# Redesigning a minibinder for a pentatricopeptide repeat-containing protein

The target is a pentatricopeptide repeat-containing protein from Pentapetalae, or possibly one domain of it.

Target sequence: MKHTMAWTSTIIGLAMHGDSEEALQTFKRMQEDASVSPDQITYMGVLCACSHVGLVEEGQRHFTEMRNVYGIEPTIEHCGCMVDLLSMLSWPLRRSREIGRENANPAQCCCLGSSSKWL

Starting minibinder: LMRLFRRVRRAARRGDPEEARRALKRLHRAVRREKKRVRSELLKQMADDIMRFIDMLIEDAEEAMEGGGPGISEEDLVHLRNLLEGYEFLHNHN

Folding the sequences together gives this model.
């Protein structure tokens, strides 16, 4: 329906143009409207916005919410966005320990690809 | 896709629902071709949503051709732009 696409298109537009905080506020208002519900594309915009500003805990909460509250199955794109977001958290924690070698520790994110195509 | 969107927007702003309808049909076909070419399940779903939205706008243009409505609104043009830009962003980053 046009009403649901209006919410989703707005969230995506805000996230794409760098207005991540406004995109997240728009999503919050969408959740308060009982006549609509998010879908996979809505959540892609939400997670992208979280990733842009480094909101790790909020991004994890939304990822869990999409599965557990809305029954929306994450796609590989959603999972990739979560890996990027979690890498921001892992990078600061590991930098102090791995100053000599660097970045190259995917252990904290190993559930997604530590052995194959880790970035 | 954005070139075709700009034709839709120009026709809608000019008040030419026949040209807007034709441009929307061309855009719909281009999105359908994109859907067949991509492997991503998310991009296929997004292409379907875009095509559904375009079909609604075609109906609005057809009503305007019959004198029964205001045609395609600026708000709807913004929504279509956002969806198309989102699609292209995800395609280029996946």
């Amino acid at each position: 329906m046009k009403h649901t696409m209006a919410w989703t298109s707005t969230i995506i537009g805000l996230a794409m143009h760098g207005d991540s905080e406004e995109a997240l506020q728009t999503f919050k208002r969408m959740q308060e409207d009982a006549s609509v519900s998010p879908d996979q594309i809505t959540y892609m915009g939400v997670l992208c916005a979280c990733s842009h500003v480094g909101l790790v805990e909020e991004g994890q909460r939304h990822f869990t919410e999409m599965r557990n509250v809305y029954g929306i199955e994450p796609t590989i794109e959603h999972c990739g966005c979560m890996v990027d977001l979690l890498s921001m958290l892992s990078w600061p924690l590991r930098r102090s320990r791995e100053i000599g070698r660097e970045n190259a520790n995917p252990a904290q994110c190993c559930c997604l690809g530590s052995s194959s195509k880790w970035l | 896709l954005m070139r075709l969107f700009r034709r839709v927007r120009r026709a809608a702003r000019r008040g030419d629902p026949e040209e807007a309808r034709r441009a929307l049909k061309r855009l719909h076909r281009a999105v359908r071709r994109e859907k067949k070419r991509v492997r991503s399940e998310l991009l296929k779903q997004m292409a379907d949503d875009i095509m559904r939205f375009i079909d609604m706008l075609i109906e609005d243009a057809e009503e305007a051709m019959e004198g029964g409505g205001p045609g395609i609104s600026e708000e709807d043009l913004v929504h279509l732009r956002n969806l198309l830009e989102g699609y292209e962003f995800l395609h280029n980053h996946n």

All structures and binding outcomes described here are computer predictions rather than measurements.

## 1. Glu41Arg/Arg52Glu/Glu88Leu/Leu90Ile

The mutant Glu41Arg/Arg52Glu/Glu88Leu/Leu90Ile was predicted to bind more tightly than the starting design and became the reference. On binder helix 4, Ile90 kept the leucine's contact with target Met44 and also reached target Glu77, while position 88 stayed clear of the interface. On helix 3, Arg41 now grazed target Gln40, and position 52 lost a faint contact with target Met5.

Elsewhere, binder Leu83 settled against Met5, while target Lys2 lost its salt bridge to binder Asp76 and its contacts with binder Phe53 and Met56. Better packing along helix 4 may have helped, but no single change can be credited.

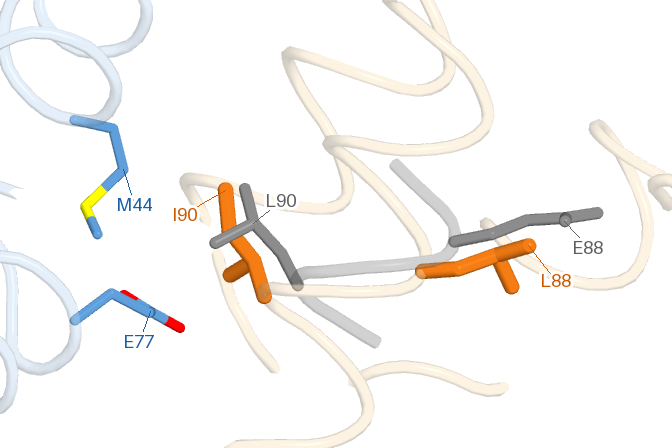
Leu90Ile and Glu88Leu with target Met44 and Glu77, showing old side chains in gray, new ones in orange and target residues in blue. These views use one predicted model apiece and draw its polar contacts as dashes; some don't hold up in repeat predictions, and the text doesn't count them.

## 2. Ser40Ala/Leu42Glu

With Ser40Ala/Leu42Glu, the binder was predicted to bind far more weakly, and it could no longer be placed reliably on the target. In the reference, Ser40, in a binder loop, hydrogen-bonded to target Glu77, and Leu42 on helix 3 nestled among target Gln40, Ile41, Met44, Thr75 and Glu77. Alanine cannot make that side-chain bond, and glutamate would bring a negative charge into a partly hydrophobic site beside Glu77. Either could have been costly.

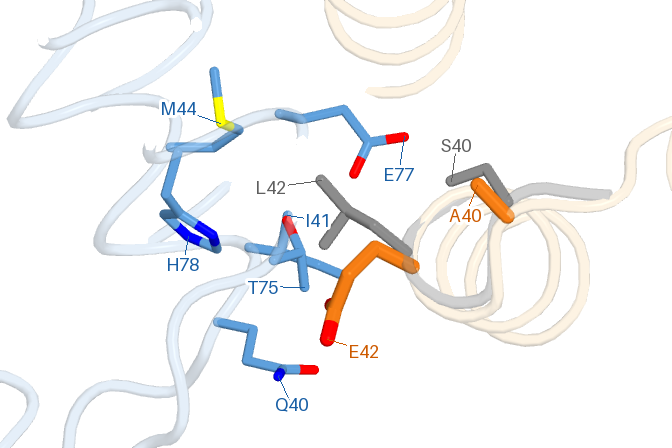
Leu42Glu and Ser40Ala overlaid on the reference pose, with target Gln40, Ile41, Met44, Thr75, Glu77 and His78.

## 3. Leu42Gln

Leu42Gln alone was also predicted to bind much more weakly, again without a dependable binding mode. Glutamine is neutral and close to leucine in size, so the site's intolerance went beyond charge. A polar amide was probably a poor substitute for the hydrocarbon that had rested against target Ile41 and Met44.

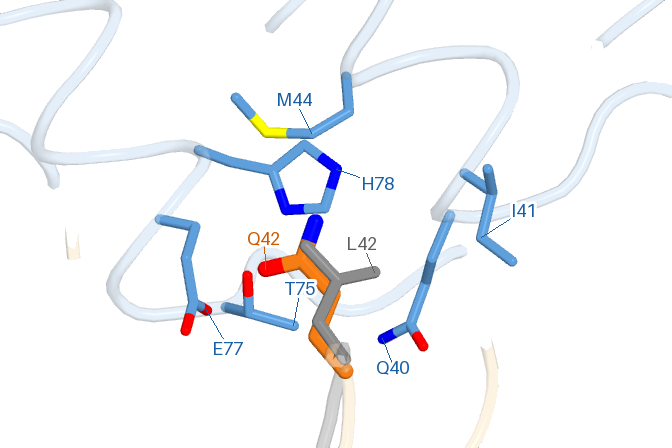
Leu42Gln superimposed on the reference pose, among target Gln40, Ile41, Met44, Thr75, Glu77 and His78.

## 4. Gln45Lys

Gln45Lys left predicted binding about the same, and the reference was retained. Both side chains lay against target Ile41 from binder helix 3. The methylene groups they share presumably made the contact, with the polar tip mattering little.

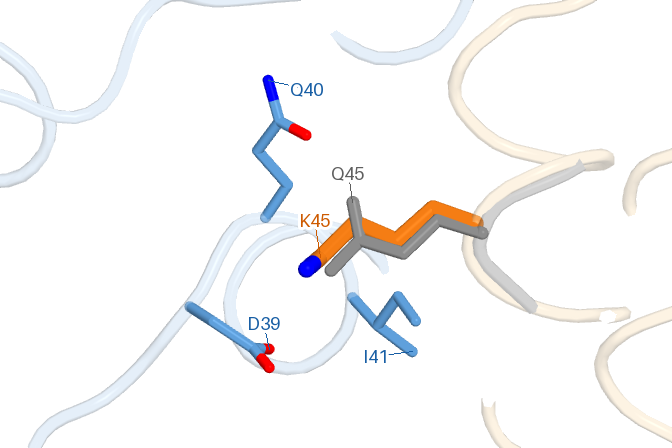
Gln45Lys beside target Asp39, Gln40 and Ile41.

## 5. Leu42Glu/Gln45Met/Asp76Ser/Ile90Thr

The combination Leu42Glu/Gln45Met/Asp76Ser/Ile90Thr was predicted to bind far more weakly and gave no trustworthy complex. Besides Leu42, it replaced the binder's Gln45, which had touched target Ile41; Asp76, which had only brushed target Met1; and Ile90, which had met target Met44 and Glu77. A polar residue at 42 had already proved damaging alone, so the glutamate was the likeliest culprit, and little could be learned about the other changes.

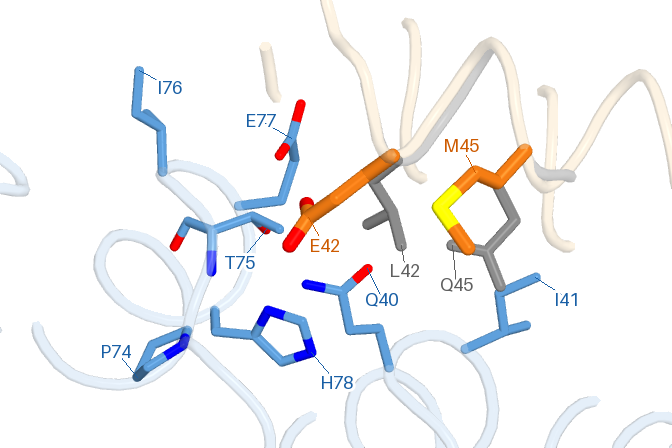
Leu42Glu and Gln45Met laid onto the reference pose, with target Gln40, Ile41 and the stretch from Pro74 to His78.

## 6. Met46Leu

The Met46Leu mutant was predicted to bind about as tightly as the reference and was not carried forward. Leucine preserved this helix 3 position's contact with target Ile41, suggesting that either medium-sized hydrophobic side chain could cover that surface.

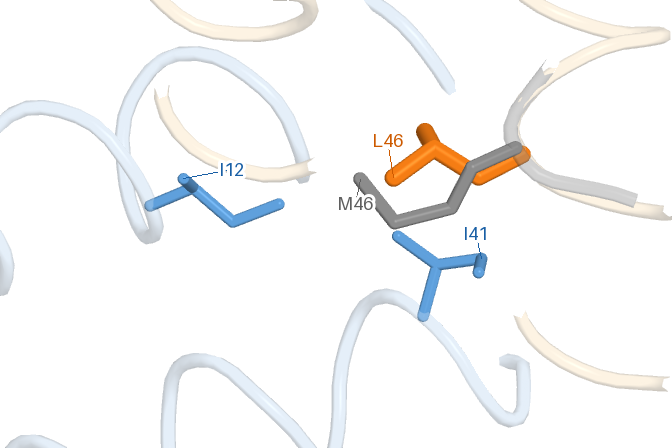
Met46Leu with target Ile12 and Ile41.

## 7. Gly67Glu/His79Phe

Gly67Glu/His79Phe was predicted to bind much more weakly. Binder His79, on helix 4, had touched target Met1, Ala6 and Ser9 and hydrogen-bonded to Ser9. Phenylalanine stayed against Ala6 and Ser9 but, lacking ring nitrogens, gave up the bond. Target Met1 lost contact with binder positions 53, 56 and 79, and binder Leu42 lost target Thr75.

The missing hydrogen bond was a plausible cause. Position 67 made no lasting target contact in either form, although replacing a loop glycine could have strained the binder.

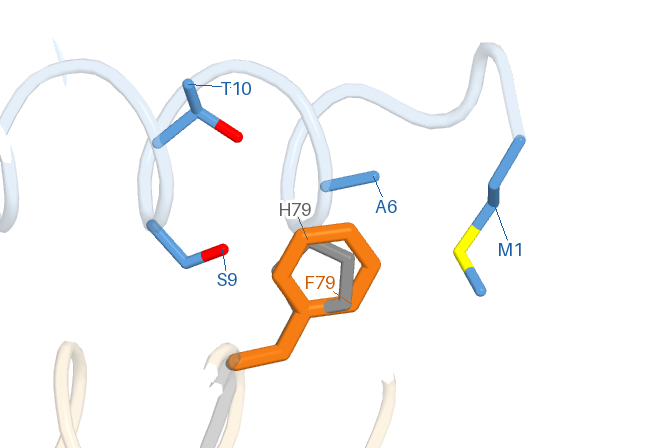
His79Phe next to target Met1, Ala6, Ser9 and Thr10.

## 8. Leu42Ile/Asn94Lys

For Leu42Ile/Asn94Lys, the prediction was far weaker binding. Isoleucine kept most of Leu42's neighbors but missed target Thr75, perhaps because it branches closer to the backbone. At the binder's C terminus, Asn94 had hydrogen-bonded to target Glu77, whereas lysine found no stable partner despite its complementary charge. The two losses could not be separated.

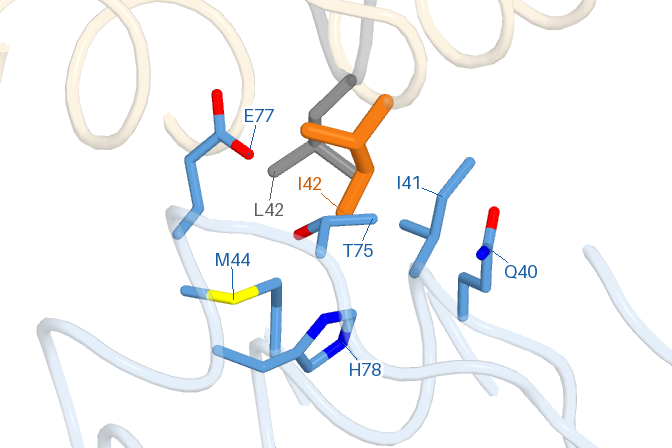
Leu42Ile among target Gln40, Ile41, Met44, Thr75, Glu77 and His78.

## 9. Asn82His/Phe89Met/Ile90His/Asn94His

The mutant Asn82His/Phe89Met/Ile90His/Asn94His was predicted to bind much more weakly, with no well-defined position on the target. All four changes altered contacts made by binder helix 4 and its tail. Asn82 had hydrogen-bonded to the backbone of target Ser9 and sat close against Gly13, where a histidine ring may have been too bulky. Phe89 had covered target Met16 and Cys48, Ile90 had met Met44 and Glu77, and Asn94 had bonded to Glu77. The damage could not be traced to any one of them.

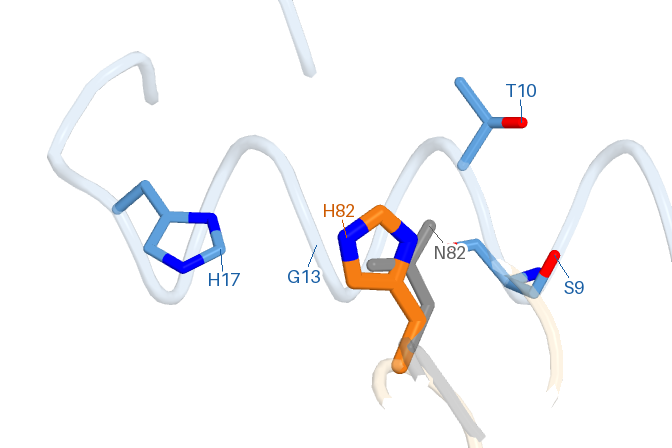
Asn82His with target Ser9, Thr10, Gly13 and His17.

## 10. Arg14Glu/Asp49Tyr

Arg14Glu/Asp49Tyr was predicted to bind more weakly. On binder helix 3, Asp49 had sat near the like charge of target Asp39. Tyrosine replaced that repulsion with a hydrogen bond and also reached target Met5, Thr8 and Ile41, so the local contacts did not explain the result. Binder Phe53 and Met56 did lose target Met1, and the charge reversal at position 14, on helix 1 and outside the interface, may have affected the binder itself.

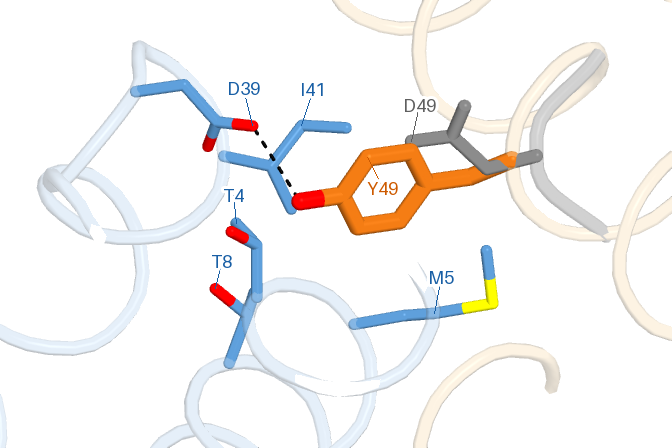
Asp49Tyr with target Thr4, Met5, Thr8, Asp39 and Ile41.

## 11. His79Gln/Arg81Ala

Much weaker binding was predicted for His79Gln/Arg81Ala. Binder Gln79 retained only target Ala6, losing Met1 and Ser9 along with the hydrogen bond. Ala81 gave up the arginine's fleeting contact with target His17, and binder Leu42 again lost target Thr75. Neither an aromatic ring nor a polar amide had reproduced the bond to Ser9, which suggested that histidine's geometry mattered, though both replacements came with a second change.

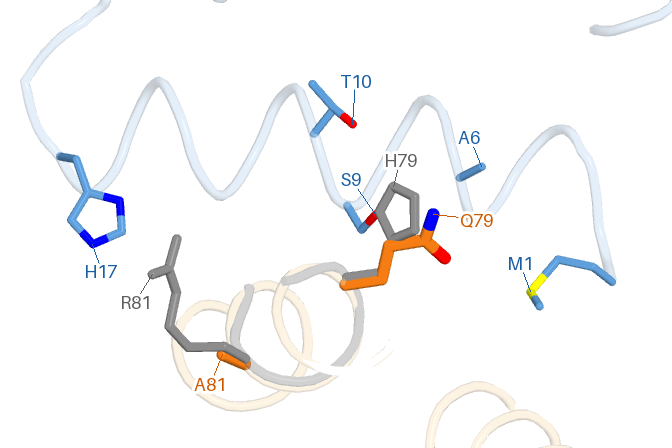
His79Gln and Arg81Ala with target Met1, Ala6, Ser9, Thr10 and His17.

## 12. Leu83Val/Phe89Met

The pair Leu83Val/Phe89Met was predicted to bind far more weakly. Both changes were on binder helix 4. Val83 still touched target Met5 and Ser9, while Met89 kept target Met16 but lost Cys48. The shorter valine, which is also less favorable in a helix, may have filled its site less well, but its effect was not isolated.

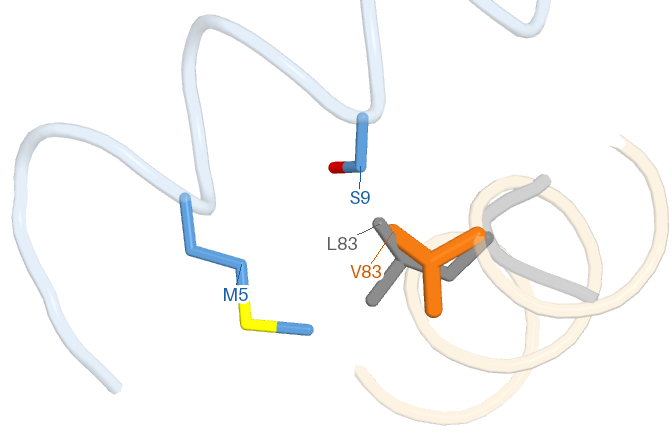
Leu83Val against target Met5 and Ser9.

## 13. Leu42Val

On its own, Leu42Val was predicted to bind much more weakly. Valine kept target Thr75 and Glu77 but fell short of Gln40, Ile41 and Met44, and binder Phe53 lost target Met1. Hydrophobicity alone was evidently insufficient here: the site seemed to need leucine's reach and shape.

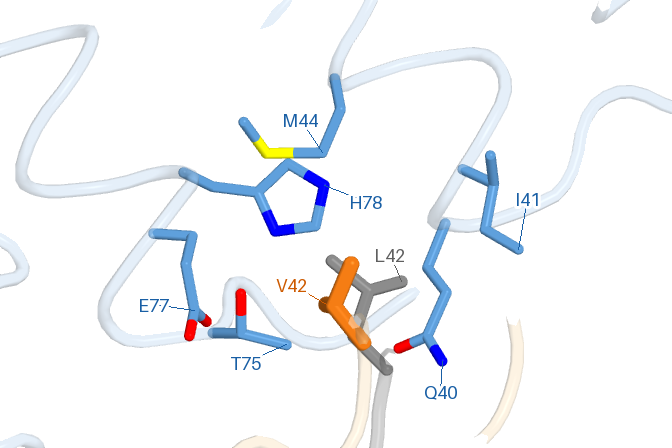
Leu42Val with target Gln40, Ile41, Met44, Thr75, Glu77 and His78.

## 14. Leu83Tyr/Phe89Pro

Leu83Tyr/Phe89Pro was predicted to bind far more weakly. Tyr83 extended beyond target Met5 and Ser9 to Thr8 and Ile41, and binder His79 and Asn82 formed additional hydrogen bonds to Ser9. However, the binder shifted on the target. Pro89 made no lasting contact, binder Ile90 came away from target Met44 and Glu77, and binder Glu85 lost its hydrogen bond to target His17. Proline cannot donate a backbone hydrogen bond and may have distorted the end of helix 4.

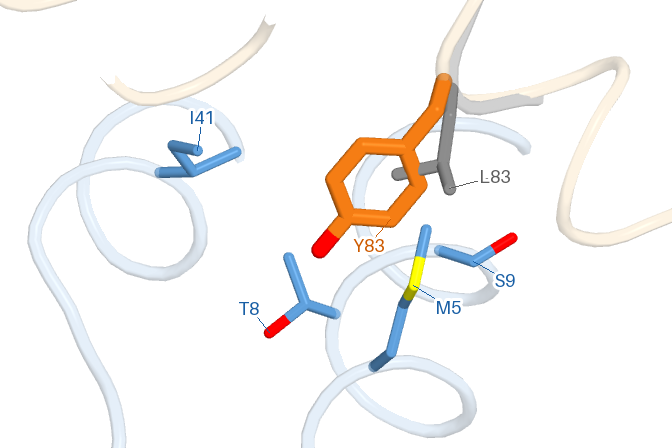
Leu83Tyr among target Met5, Thr8, Ser9 and Ile41.

## 15. Leu83Tyr/Phe89Thr

Leu83Tyr/Phe89Thr was predicted to bind more tightly and became the new reference. Tyr83 again spanned target Met5, Thr8, Ser9 and Ile41, with the same added bonds to Ser9 and the same loss of the bond to target His17. Thr89 exchanged the phenylalanine's contacts with target Met16 and Cys48 for one with Leu112, in a target loop, and binder Ile90 kept its contacts.

This mutant differed from the previous one only at position 89, which implicated proline in that setback and showed that phenylalanine was dispensable alongside Tyr83. The tyrosine's broader coverage was a plausible source of the gain, though threonine may have contributed.

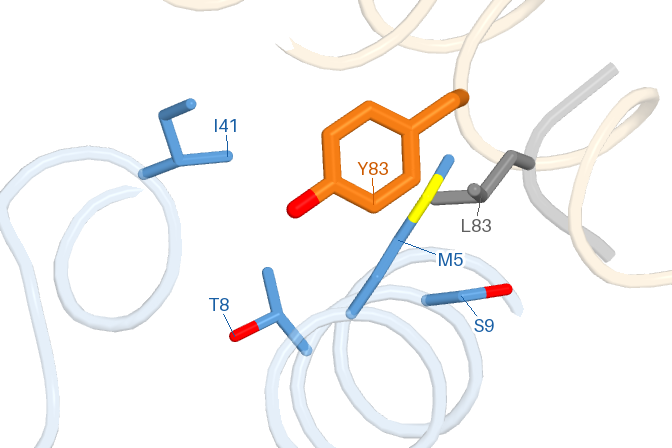
Leu83Tyr with target Met5, Thr8, Ser9 and Ile41.

## 16. Arg41Leu/Glu85His

With Arg41Leu/Glu85His, the binder was predicted to bind more weakly than the new reference. Leu41 lost the arginine's light contact with target Gln40, while His85 lay against target Met16 just as the glutamate had. The long, polar arginine may have suited this edge of the interface better, but such small contact differences did not settle the cause.

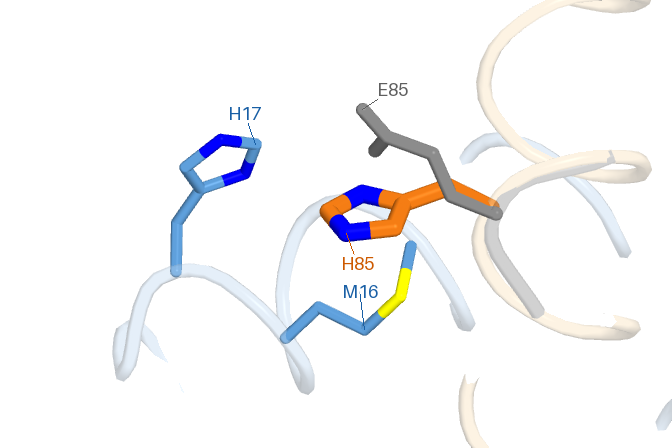
Glu85His near target Met16 and His17.

## 17. Phe53Gln

The single change Phe53Gln was predicted to bind more tightly and was adopted into the reference. Phenylalanine had touched target Lys2 and Met5, whereas glutamine kept only Met5. Its helix 3 neighbors Asp49 and Glu52 now reached Met5 as well, so removing the bulky ring may have let the helix sit more closely around that methionine.

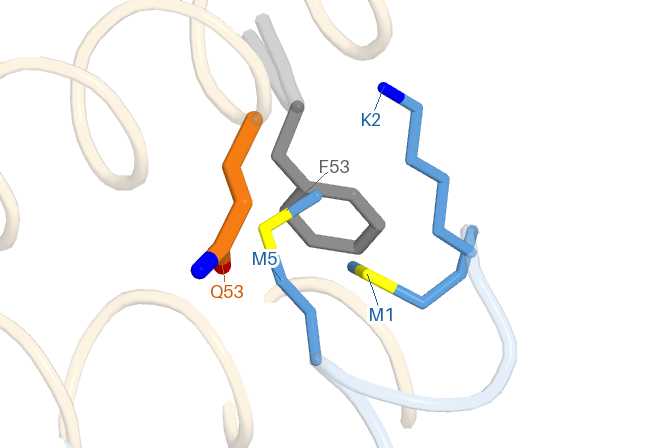
Phe53Gln beside target Met1, Lys2 and Met5.

## 18. Met56Arg

Met56Arg made no appreciable difference to predicted binding and was not kept. On binder helix 3, the methionine had skimmed target Met5, and the arginine merely skimmed target Lys2. The position was probably too peripheral for either side chain to matter much.

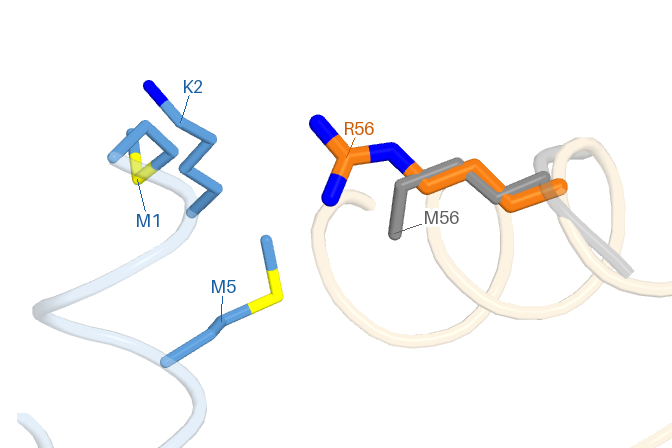
Met56Arg with target Met1, Lys2 and Met5.

## The best design and what the target favors

The best design was mutant 17, which carried Glu41Arg/Arg52Glu/Phe53Gln/Leu83Tyr/Glu88Leu/Phe89Thr/Leu90Ile. It was predicted to bind far more tightly than the starting minibinder, with a confidently modelled interface.

Its sequence: LMRLFRRVRRAARRGDPEEARRALKRLHRAVRREKKRVRSRLLKQMADDIMEQIDMLIEDAEEAMEGGGPGISEEDLVHLRNYLEGYLTIHNHN

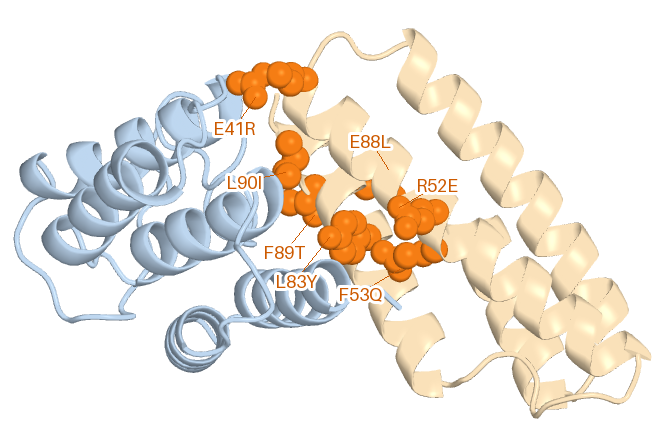
The final complex, with the target in pale blue, the binder in pale orange and side chains that differ from the start as orange spheres.

The predictions favored an interface carried by binder helices 3 and 4. The clearest requirement was leucine at 42, set among target Gln40, Ile41, Met44, Thr75 and Glu77. Around it, binder Ser40 and Asn94 hydrogen-bonded to Glu77, and in the final model Arg41 bonded to Gln40 and the backbone of target Glu73 and Pro74.

On helix 4, the models favored His79 and Asn82 as hydrogen-bonding partners for target Ser9, and a large tyrosine at 83 covering target Met5, Thr8, Ser9, Ile12 and Ile41. Binder Thr89 and Ile90 met target Leu112, with the hydrophobic isoleucine also covering Met44. These preferences came from combined changes and were less certain individually. Near target Met5, glutamine was preferred to phenylalanine at binder position 53, and the neighboring Glu52 formed a salt bridge with target Lys2. Binder positions 45, 46 and 56 each tolerated the one substitution tried there alone.

The predictions argued against polar or shorter side chains at binder position 42, proline at 89, and changes that gave up the hydrogen bonds to target Ser9 or Glu77.